# Substitutions in a nanobody against YjcQ

The target was the YjcQ protein of Lactococcus lactis subsp. cremoris.

Target sequence: MAKDDFFYISYKILAYLYHAMKKGEKIDPGVFDPQNYRVSYPYLNDILEELKENGYIKGVSFIETKDGKLITGLSDIKITIKTRIAS

Starting nanobody, numbered sequentially along the chain: QVQLVESGGSLVQPGGSLRLSCAASGRPFSNFIMGWFRQAPGKEREFVAAISKSGGSTNYADSAKGRFTLSRDNTKNTVYLQMNSLKPDDTAVYYCAANFASYPTPREEAYYYWGQGTQVTVSS

In silico complex, binder last:
């Protein structure tokens, strides 16, 4: 996967979360369907994990299982103060 | 935008059979893994069964193995839980759930969409 795809998807996710926060809208989990971005589930999880590790989002957790990494808490995902300042 | 609607819950005698259905709308059904969970009064919600996007892989709780069969019909956007040899311990509200994960996980915290539930009562 090219770094440009990783950055582009990250930007779209953060922009969506920022917009939803400004309008007081509930997060639609469908935004995190990997098919929206034509990527795999693990690839989208890596993007979200990167955003969390760098302090741009919170409220999600990642569980390592024998069948792969699993994301939880997407309905509670929130943009951070760091993201609001950088935008 | 995704709606899950369960149906088929009723009162049945021990040893009886019941078929639950869950109809999905709002997004392509083939993008979902689908799961069934249940909650009895005073107990935590527990995993029953889950099925892969294609229907080629299923995961069953120990309490369901050999008695319950999960299947899906992508032309009708519906999953079915066939429950046989029902016991009073199967009495619960049964919930349908959906997620975009790669495998049919038993972990309820991974499911994003939930139905309202359908009551199953097994009474002697």
């Amino acid at each position: 996967m090219a770094k440009d795809d990783f950055f582009y998807i990250s930007y779209k996710i953060l922009a969506y979360l920022y917009h939803a926060m400004k309008k007081g809208e509930k997060i639609d989990p469908g935004v995190f369907d990997p098919q929206n971005y034509r990527v795999s589930y693990p690839y989208l999880n890596d993007i979200l994990e990167e955003l969390k590790e760098n302090g741009y989002i919170k409220g999600v957790s990642f569980i390592e299982t024998k069948d792969g990494k699993l994301i939880t808490g997407l309905s509670d995902i929130k943009i951070t103060i760091k993201t609001r300042i950088a935008s | 935008q995704v709606q899950l609607v369960e149906s088929g819950g009723s009162l049945v005698q021990p040893g009886g059979s019941l078929r639950l259905s869950c109809a999905a709308s709002g997004r392509p059904f083939s993008n979902f893994i689908m799961g069934w969970f249940r909650q009895a009064p005073g107990k935590e919600r527990e995993f029953v069964a889950a099925i892969s996007k294609s229907g080629g892989s299923t995961n069953y709780a120990d309490s369901a193995k050999g008695r319950f069969t999960l299947s899906r019909d992508n032309t009708k956007n519906t999953v079915y839980l066939q429950m046989n040899s029902l016991k009073p311990d199967d009495t619960a509200v049964y919930y349908c759930a959906a997620n975009f994960a790669s495998y049919p996980t038993p972990r309820e915290e991974a499911y994003y969409y939930w139905g309202q539930g359908t009551q199953v009562t097994v009474s002697s």

All structures and binding effects here are computed predictions that only experiments could confirm.

## Round 1: F100K

F100K, in the nanobody's CDR3, scored far below the starting design. F100 had rested against target G30, D33 and P34, and with lysine the model could not place the nanobody reliably. A flexible, charged chain probably made a poor replacement for the broad nonpolar ring, even with an aspartate nearby. The starting design remained the current lead.

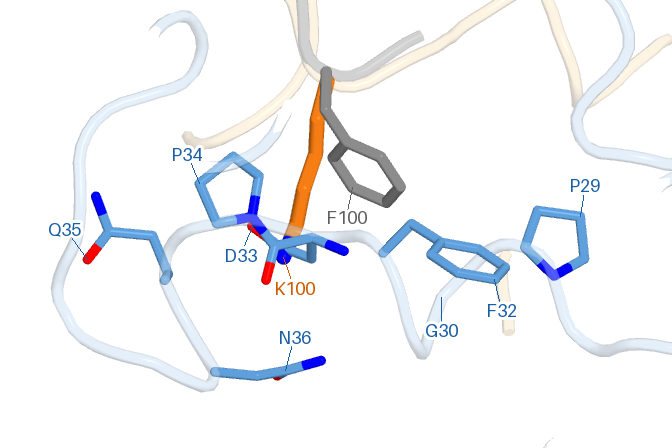
F100K overlaid on the earlier pose near target G30, D33 and P34, with the old side chain gray, the new one orange and target residues blue. These views use one predicted model apiece and draw its polar contacts as dashes; a bond that most other predictions lack is treated as absent in the text.

## Round 2: F100I and R107N

The predicted effect of F100I with R107N was negative, and the pair was dropped. Isoleucine kept position 100 nonpolar but removed its ring, while asparagine shortened a CDR3 side chain that had reached target I63 and L70. Either could have cost contact surface, but no dependable pose emerged to tell them apart.

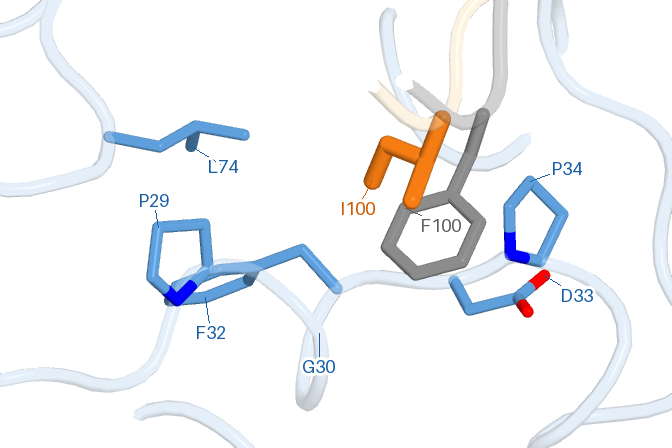
F100I beside target G30, D33 and P34.

## Round 3: Y112R and Y113R

With Y112R and Y113R, the nanobody was far less likely to bind, by the model, and neither was kept. Both CDR3 tyrosines had touched target P29, with Y112 also meeting L74 and Y113 hydrogen bonding to the G30 backbone. The variant's placement was uncertain, perhaps because this largely nonpolar patch accommodated the added charges poorly.

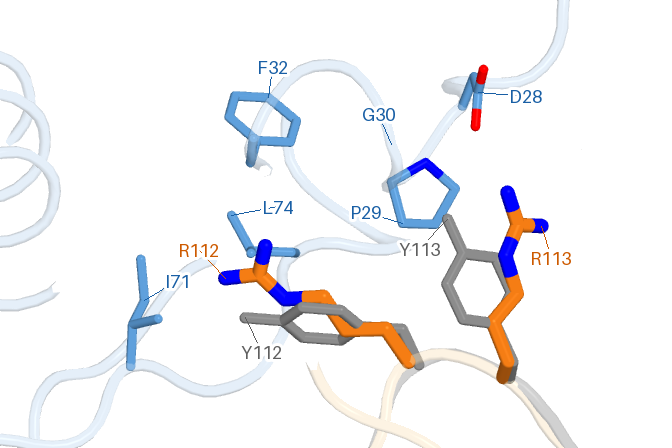
Y112R and Y113R overlaid on the earlier pose near target P29, G30 and L74.

## Round 4: Y112P

Y112P was predicted to be beneficial and became the current lead. Proline retained the contacts with target P29 and L74, so a large aromatic side chain was unnecessary here. Its backbone-constraining ring may have helped shape CDR3.

Other contacts shifted too. In CDR1, R27 lost its salt bridge to target D28 but gained a hydrogen bond to N36, and N31 reached target Q35. Binder F100 added a contact with target F32.

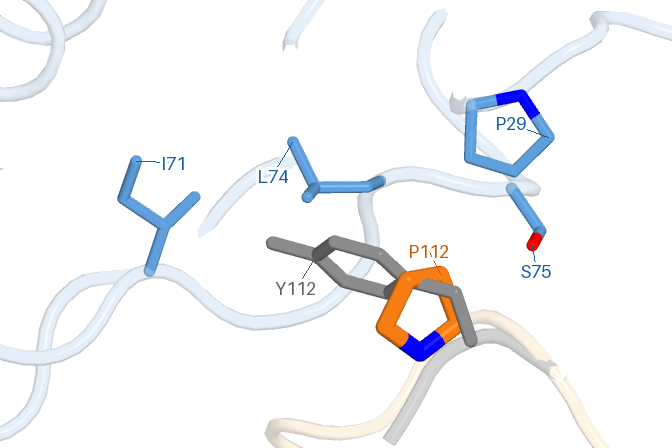
Y112P beside target P29 and L74.

## Round 5: A101F and R107Y

Combining A101F and R107Y in CDR3 scored far below the current lead, which stayed in place. A101 had sat against target Y41, and R107 against target L70. The model found no convincing arrangement with the two rings. Crowding at the small alanine's site was plausible, though the pair could not establish it.

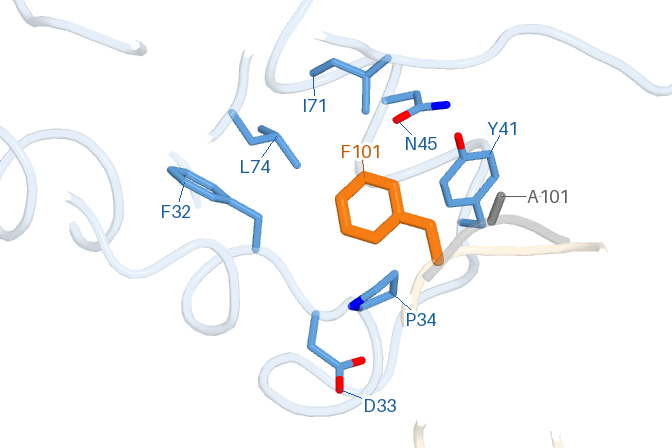
A101F near target P34 and Y41.

## Round 6: Y113H

Y113H was predicted to be strongly deleterious and was discarded. The tyrosine had lain against target P29 and hydrogen bonded to D28 and the G30 backbone, whereas histidine left the binding mode unresolved. Its smaller, more polar ring may have covered the proline less well.

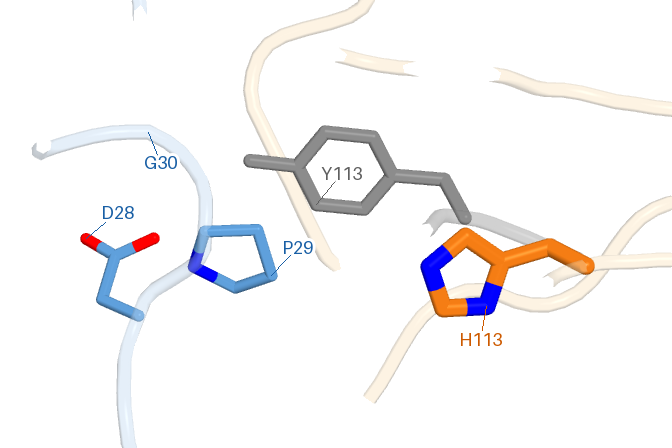
Y113H beside target D28, P29 and G30.

## Round 7: I33L

The CDR1 substitution I33L was predicted to be neutral and was not carried forward. Neither isoleucine nor leucine made a consistent contact with the target. Binder F100 traded target F32 for P29, with no evident net benefit.

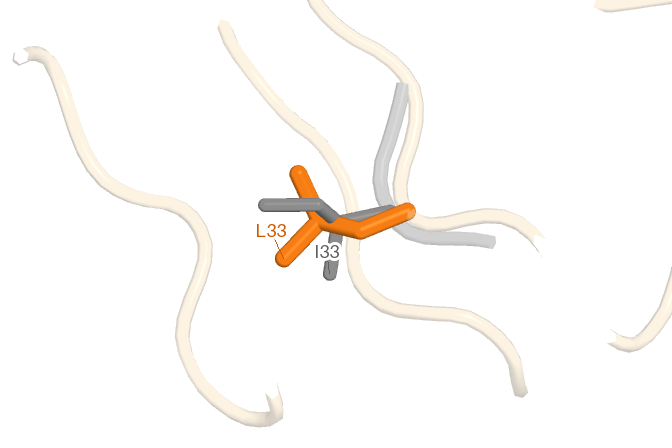
I33L, with no target residue close enough to be drawn.

## Round 8: N31V and Y103I

Together, N31V and Y103I had a large negative predicted effect, leaving the current lead unchanged. Binder N31 had hydrogen bonded to target D33 and touched Q35, while Y103 in CDR3 had leaned on target D67. Both replacements brought nonpolar side chains to polar partners, and valine could not reproduce the amide's hydrogen bond. No trustworthy pose was available to apportion the loss.

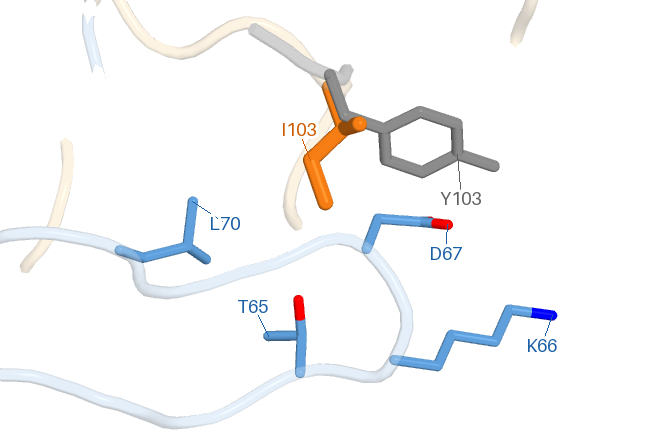
Y103I near target T65, D67 and L70.

## Round 9: R107Y and E109D

R107Y with E109D scored above the current lead and replaced it. Where R107 had touched only target L70, tyrosine spread across I63, T65 and L70 on the target's strands and adjoining loop. The shorter acid at CDR3 position 109 kept target T72 but gave up I63.

An aromatic ring seemed well suited to this mostly nonpolar surface, although the gain belonged to the pair. The result also pointed to A101F as the likelier problem in round 5.

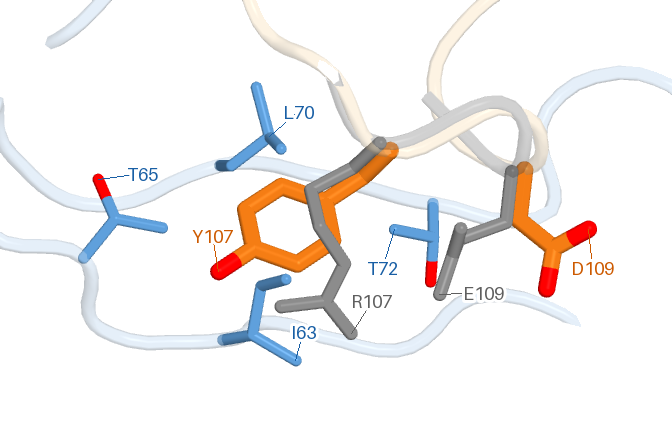
R107Y and E109D beside target I63, T65, L70 and T72.

## Round 10: R27Y and N31E

The model made binding much less likely with R27Y and N31E, and both were rejected. In the current lead, R27 formed a salt bridge with target D33, hydrogen bonded to N36 and touched G30, while binder N31 also bonded to D33. The variant had no well-defined pose. Removing a positive charge while adding a negative one beside D33 may have been responsible.

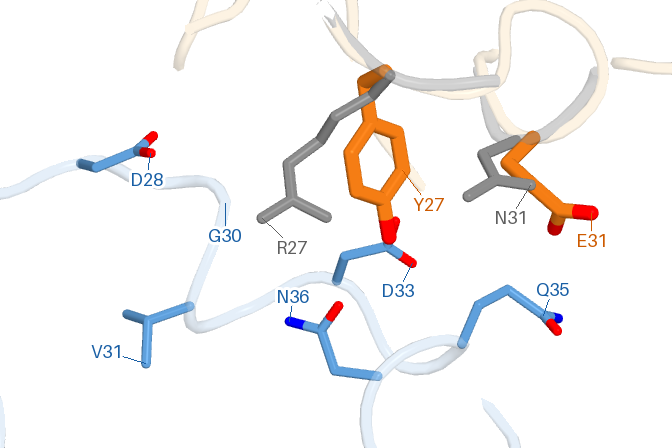
R27Y and N31E overlaid on the earlier pose near target G30, D33, Q35 and N36.

## Round 11: Y113E

Y113E scored far below the current lead and was set aside. The model could no longer settle on a complex. Glutamate removed the ring lying over target P29 and would have brought a negative charge near target D28, both plausible penalties.

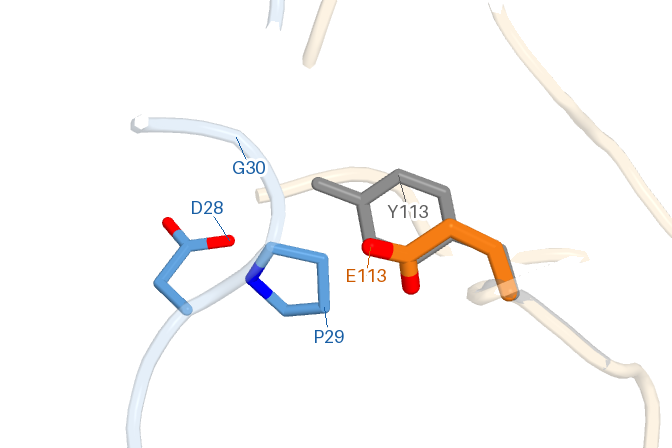
Y113E overlaid on the earlier pose near target D28, P29 and G30.

## Round 12: T105D

For T105D, in CDR3, the predicted effect was strongly negative, so threonine stayed. It had contacted target L70, and the aspartate variant could not be docked with confidence. A carboxylate is costly to strip of water, and a leucine neighbour would probably offer nothing in return.

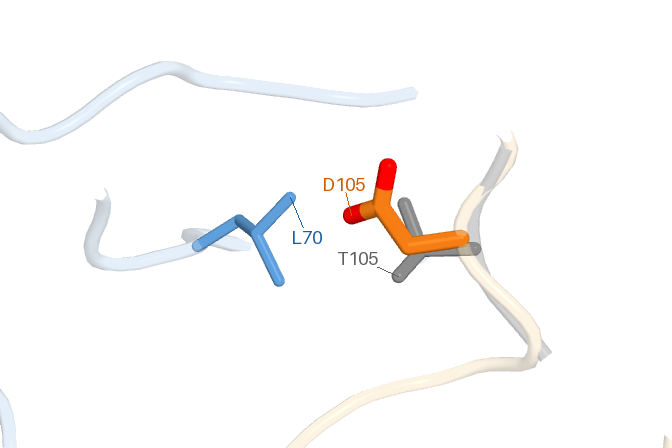
T105D overlaid on the earlier pose beside target L70.

## Round 13: Y103K and A110E

The CDR3 pair Y103K and A110E was predicted to be highly deleterious and went no further. Y103 had hydrogen bonded to target T65 and touched D67, while A110 only grazed target L70, I71 and T72. Lysine might have complemented D67, but glutamate could have forced bulk and charge against the nonpolar strand residues. With the pose in doubt, neither idea could be checked.

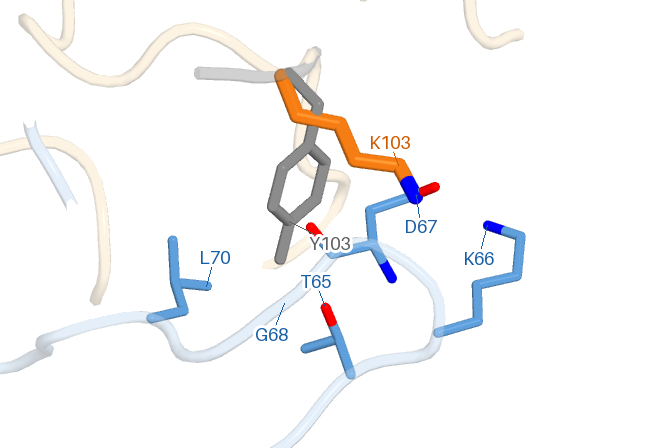
Y103K overlaid on the earlier pose near target T65, D67 and L70.

## Round 14: A101V

A101V alone scored far below the current lead and was not retained. Valine still met target Y41, but CDR1 suffered: R27 lost target G30, and N31 lost both its hydrogen bond to target D33 and its contact with Q35. The branched side chain probably nudged the nanobody out of position, consistent with crowding by phenylalanine in round 5.

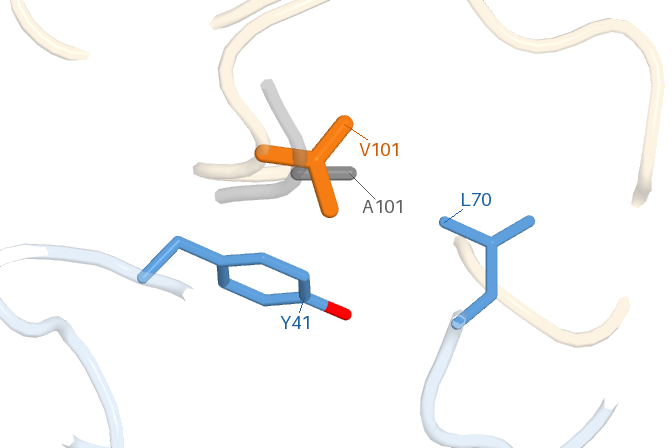
A101V beside target Y41 and L70.

## Round 15: F100S

F100S left the nanobody far less likely to bind, by the model, and phenylalanine was kept. Its ring had spanned target G30, F32, D33 and P34, whereas serine gave no credible pose. A small polar group presumably could not cover that surface. Like lysine and isoleucine, it lacked the flat aromatic face.

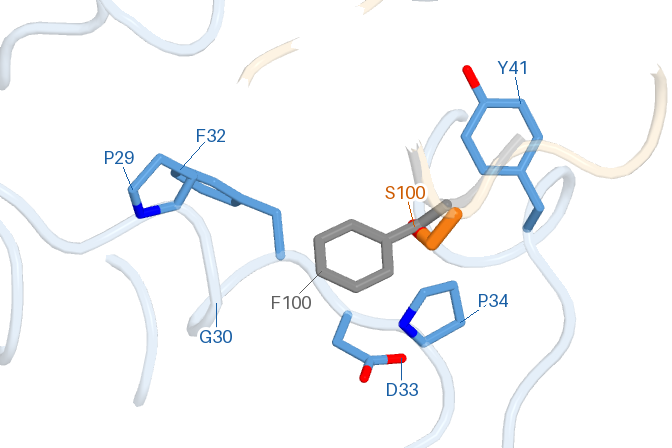
F100S overlaid on the earlier pose near target G30, F32, D33 and P34.

## Round 16: R27N and T105S

A large negative effect was predicted for R27N with T105S, and the current lead stood. Asparagine removed the charge that had paired with target D33, while serine removed a methyl group from the residue touching target L70. The modelled complex was too uncertain to show which mattered more.

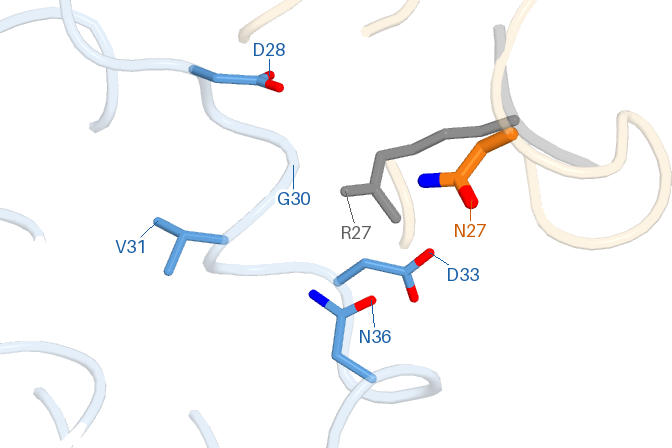
R27N overlaid on the earlier pose near target G30, D33 and N36.

## Round 17: R27N

On its own, R27N scored below the current lead and was not adopted. Asparagine only brushed target G30 and D33, without arginine's salt bridge to D33 or hydrogen bond to N36. The decline was milder than in round 16, suggesting that T105S had added a cost of its own.

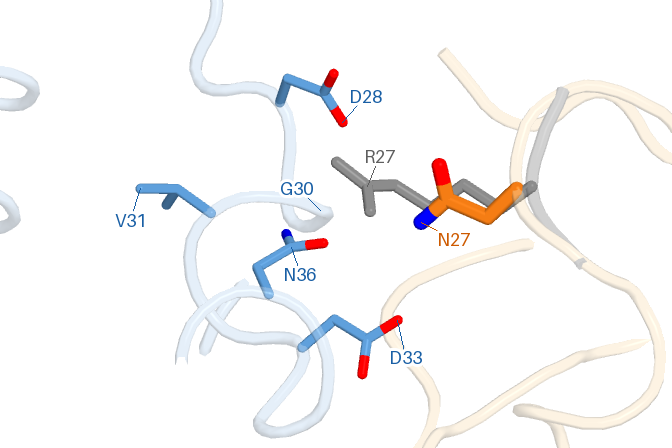
R27N near target G30, D33 and N36.

## Round 18: Y113F

Y113F was predicted to be beneficial and became the current lead. Phenylalanine stayed against target P29 while giving up the hydrogen bonds to D28 and the G30 backbone. Alongside the histidine and glutamate results, this suggested that the position depended on a nonpolar ring. The hydroxyl's bonds may not have repaid the cost of shedding water.

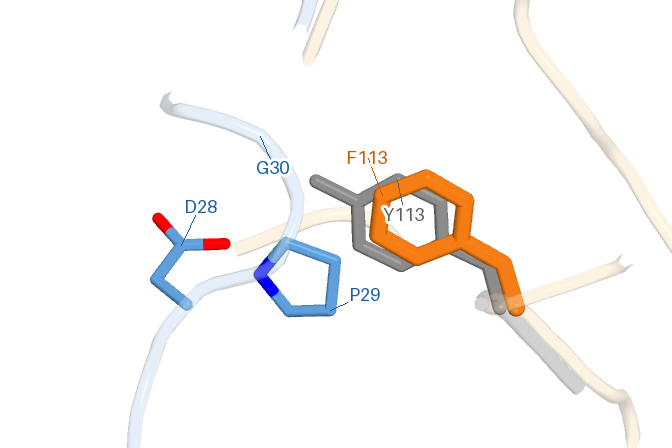
Y113F beside target D28, P29 and G30.

## Round 19: R27N and Y103D

R27N with Y103D scored above the current lead, and both were carried forward. This time N27 lay against target G30 and hydrogen bonded to its backbone and to D33, replacing arginine's salt bridge and its bond to N36. Binder F113 also gained a contact with G30.

D103 lost the tyrosine's hydrogen bond to target T65 and its contact with L70, and stayed against D67 despite their like charges. Those changes did not explain the gain. R27N had scored lower in round 17, so its effect may have depended on Y103D, the newly present F113, or both.

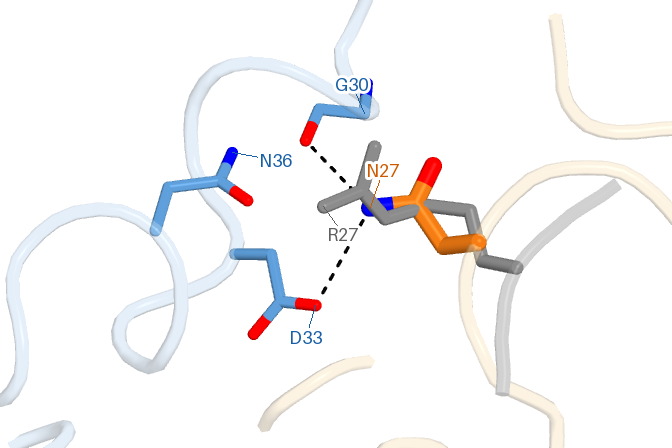
R27N beside target G30, D33 and N36.

## The resulting design

The best design carried R27N, Y103D, R107Y, E109D, Y112P and Y113F. It scored far above the starting nanobody, with a confidently modelled interface.

Final sequence: QVQLVESGGSLVQPGGSLRLSCAASGNPFSNFIMGWFRQAPGKEREFVAAISKSGGSTNYADSAKGRFTLSRDNTKNTVYLQMNSLKPDDTAVYYCAANFASDPTPYEDAYPFWGQGTQVTVSS

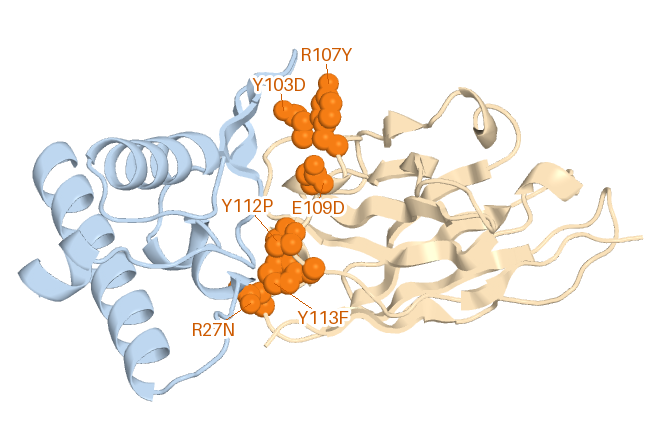
The final complex, with the target pale blue, the nanobody pale orange and side chains that differ from the start shown as orange spheres.

## What the predictions favored

Around target P29 to P34, the predictions favored nonpolar rings in CDR3: F100 across G30, F32, D33 and P34, with P112 and F113 against P29. Along that patch's edge, they favored hydrogen bond donors in CDR1, with N31 and N27 both engaging target D33. Asparagine at 27 outscored arginine only in combination with other substitutions.

Against target Y41, the model preferred a small alanine at binder position 101. Around target L70, it favored uncharged side chains with some nonpolar surface, namely T105, Y107 and A110, with D109 alongside at target T72. Binder D103 was accepted next to target D67, but was never shown to help by itself.

The changes to avoid, by these predictions, were losing the ring at 100, adding bulk at 101, placing histidine or a charged residue at 113, and putting aspartate at 105. Evidence against serine at 105, glutamate at 110 and replacing N31 came only from paired substitutions and was less certain.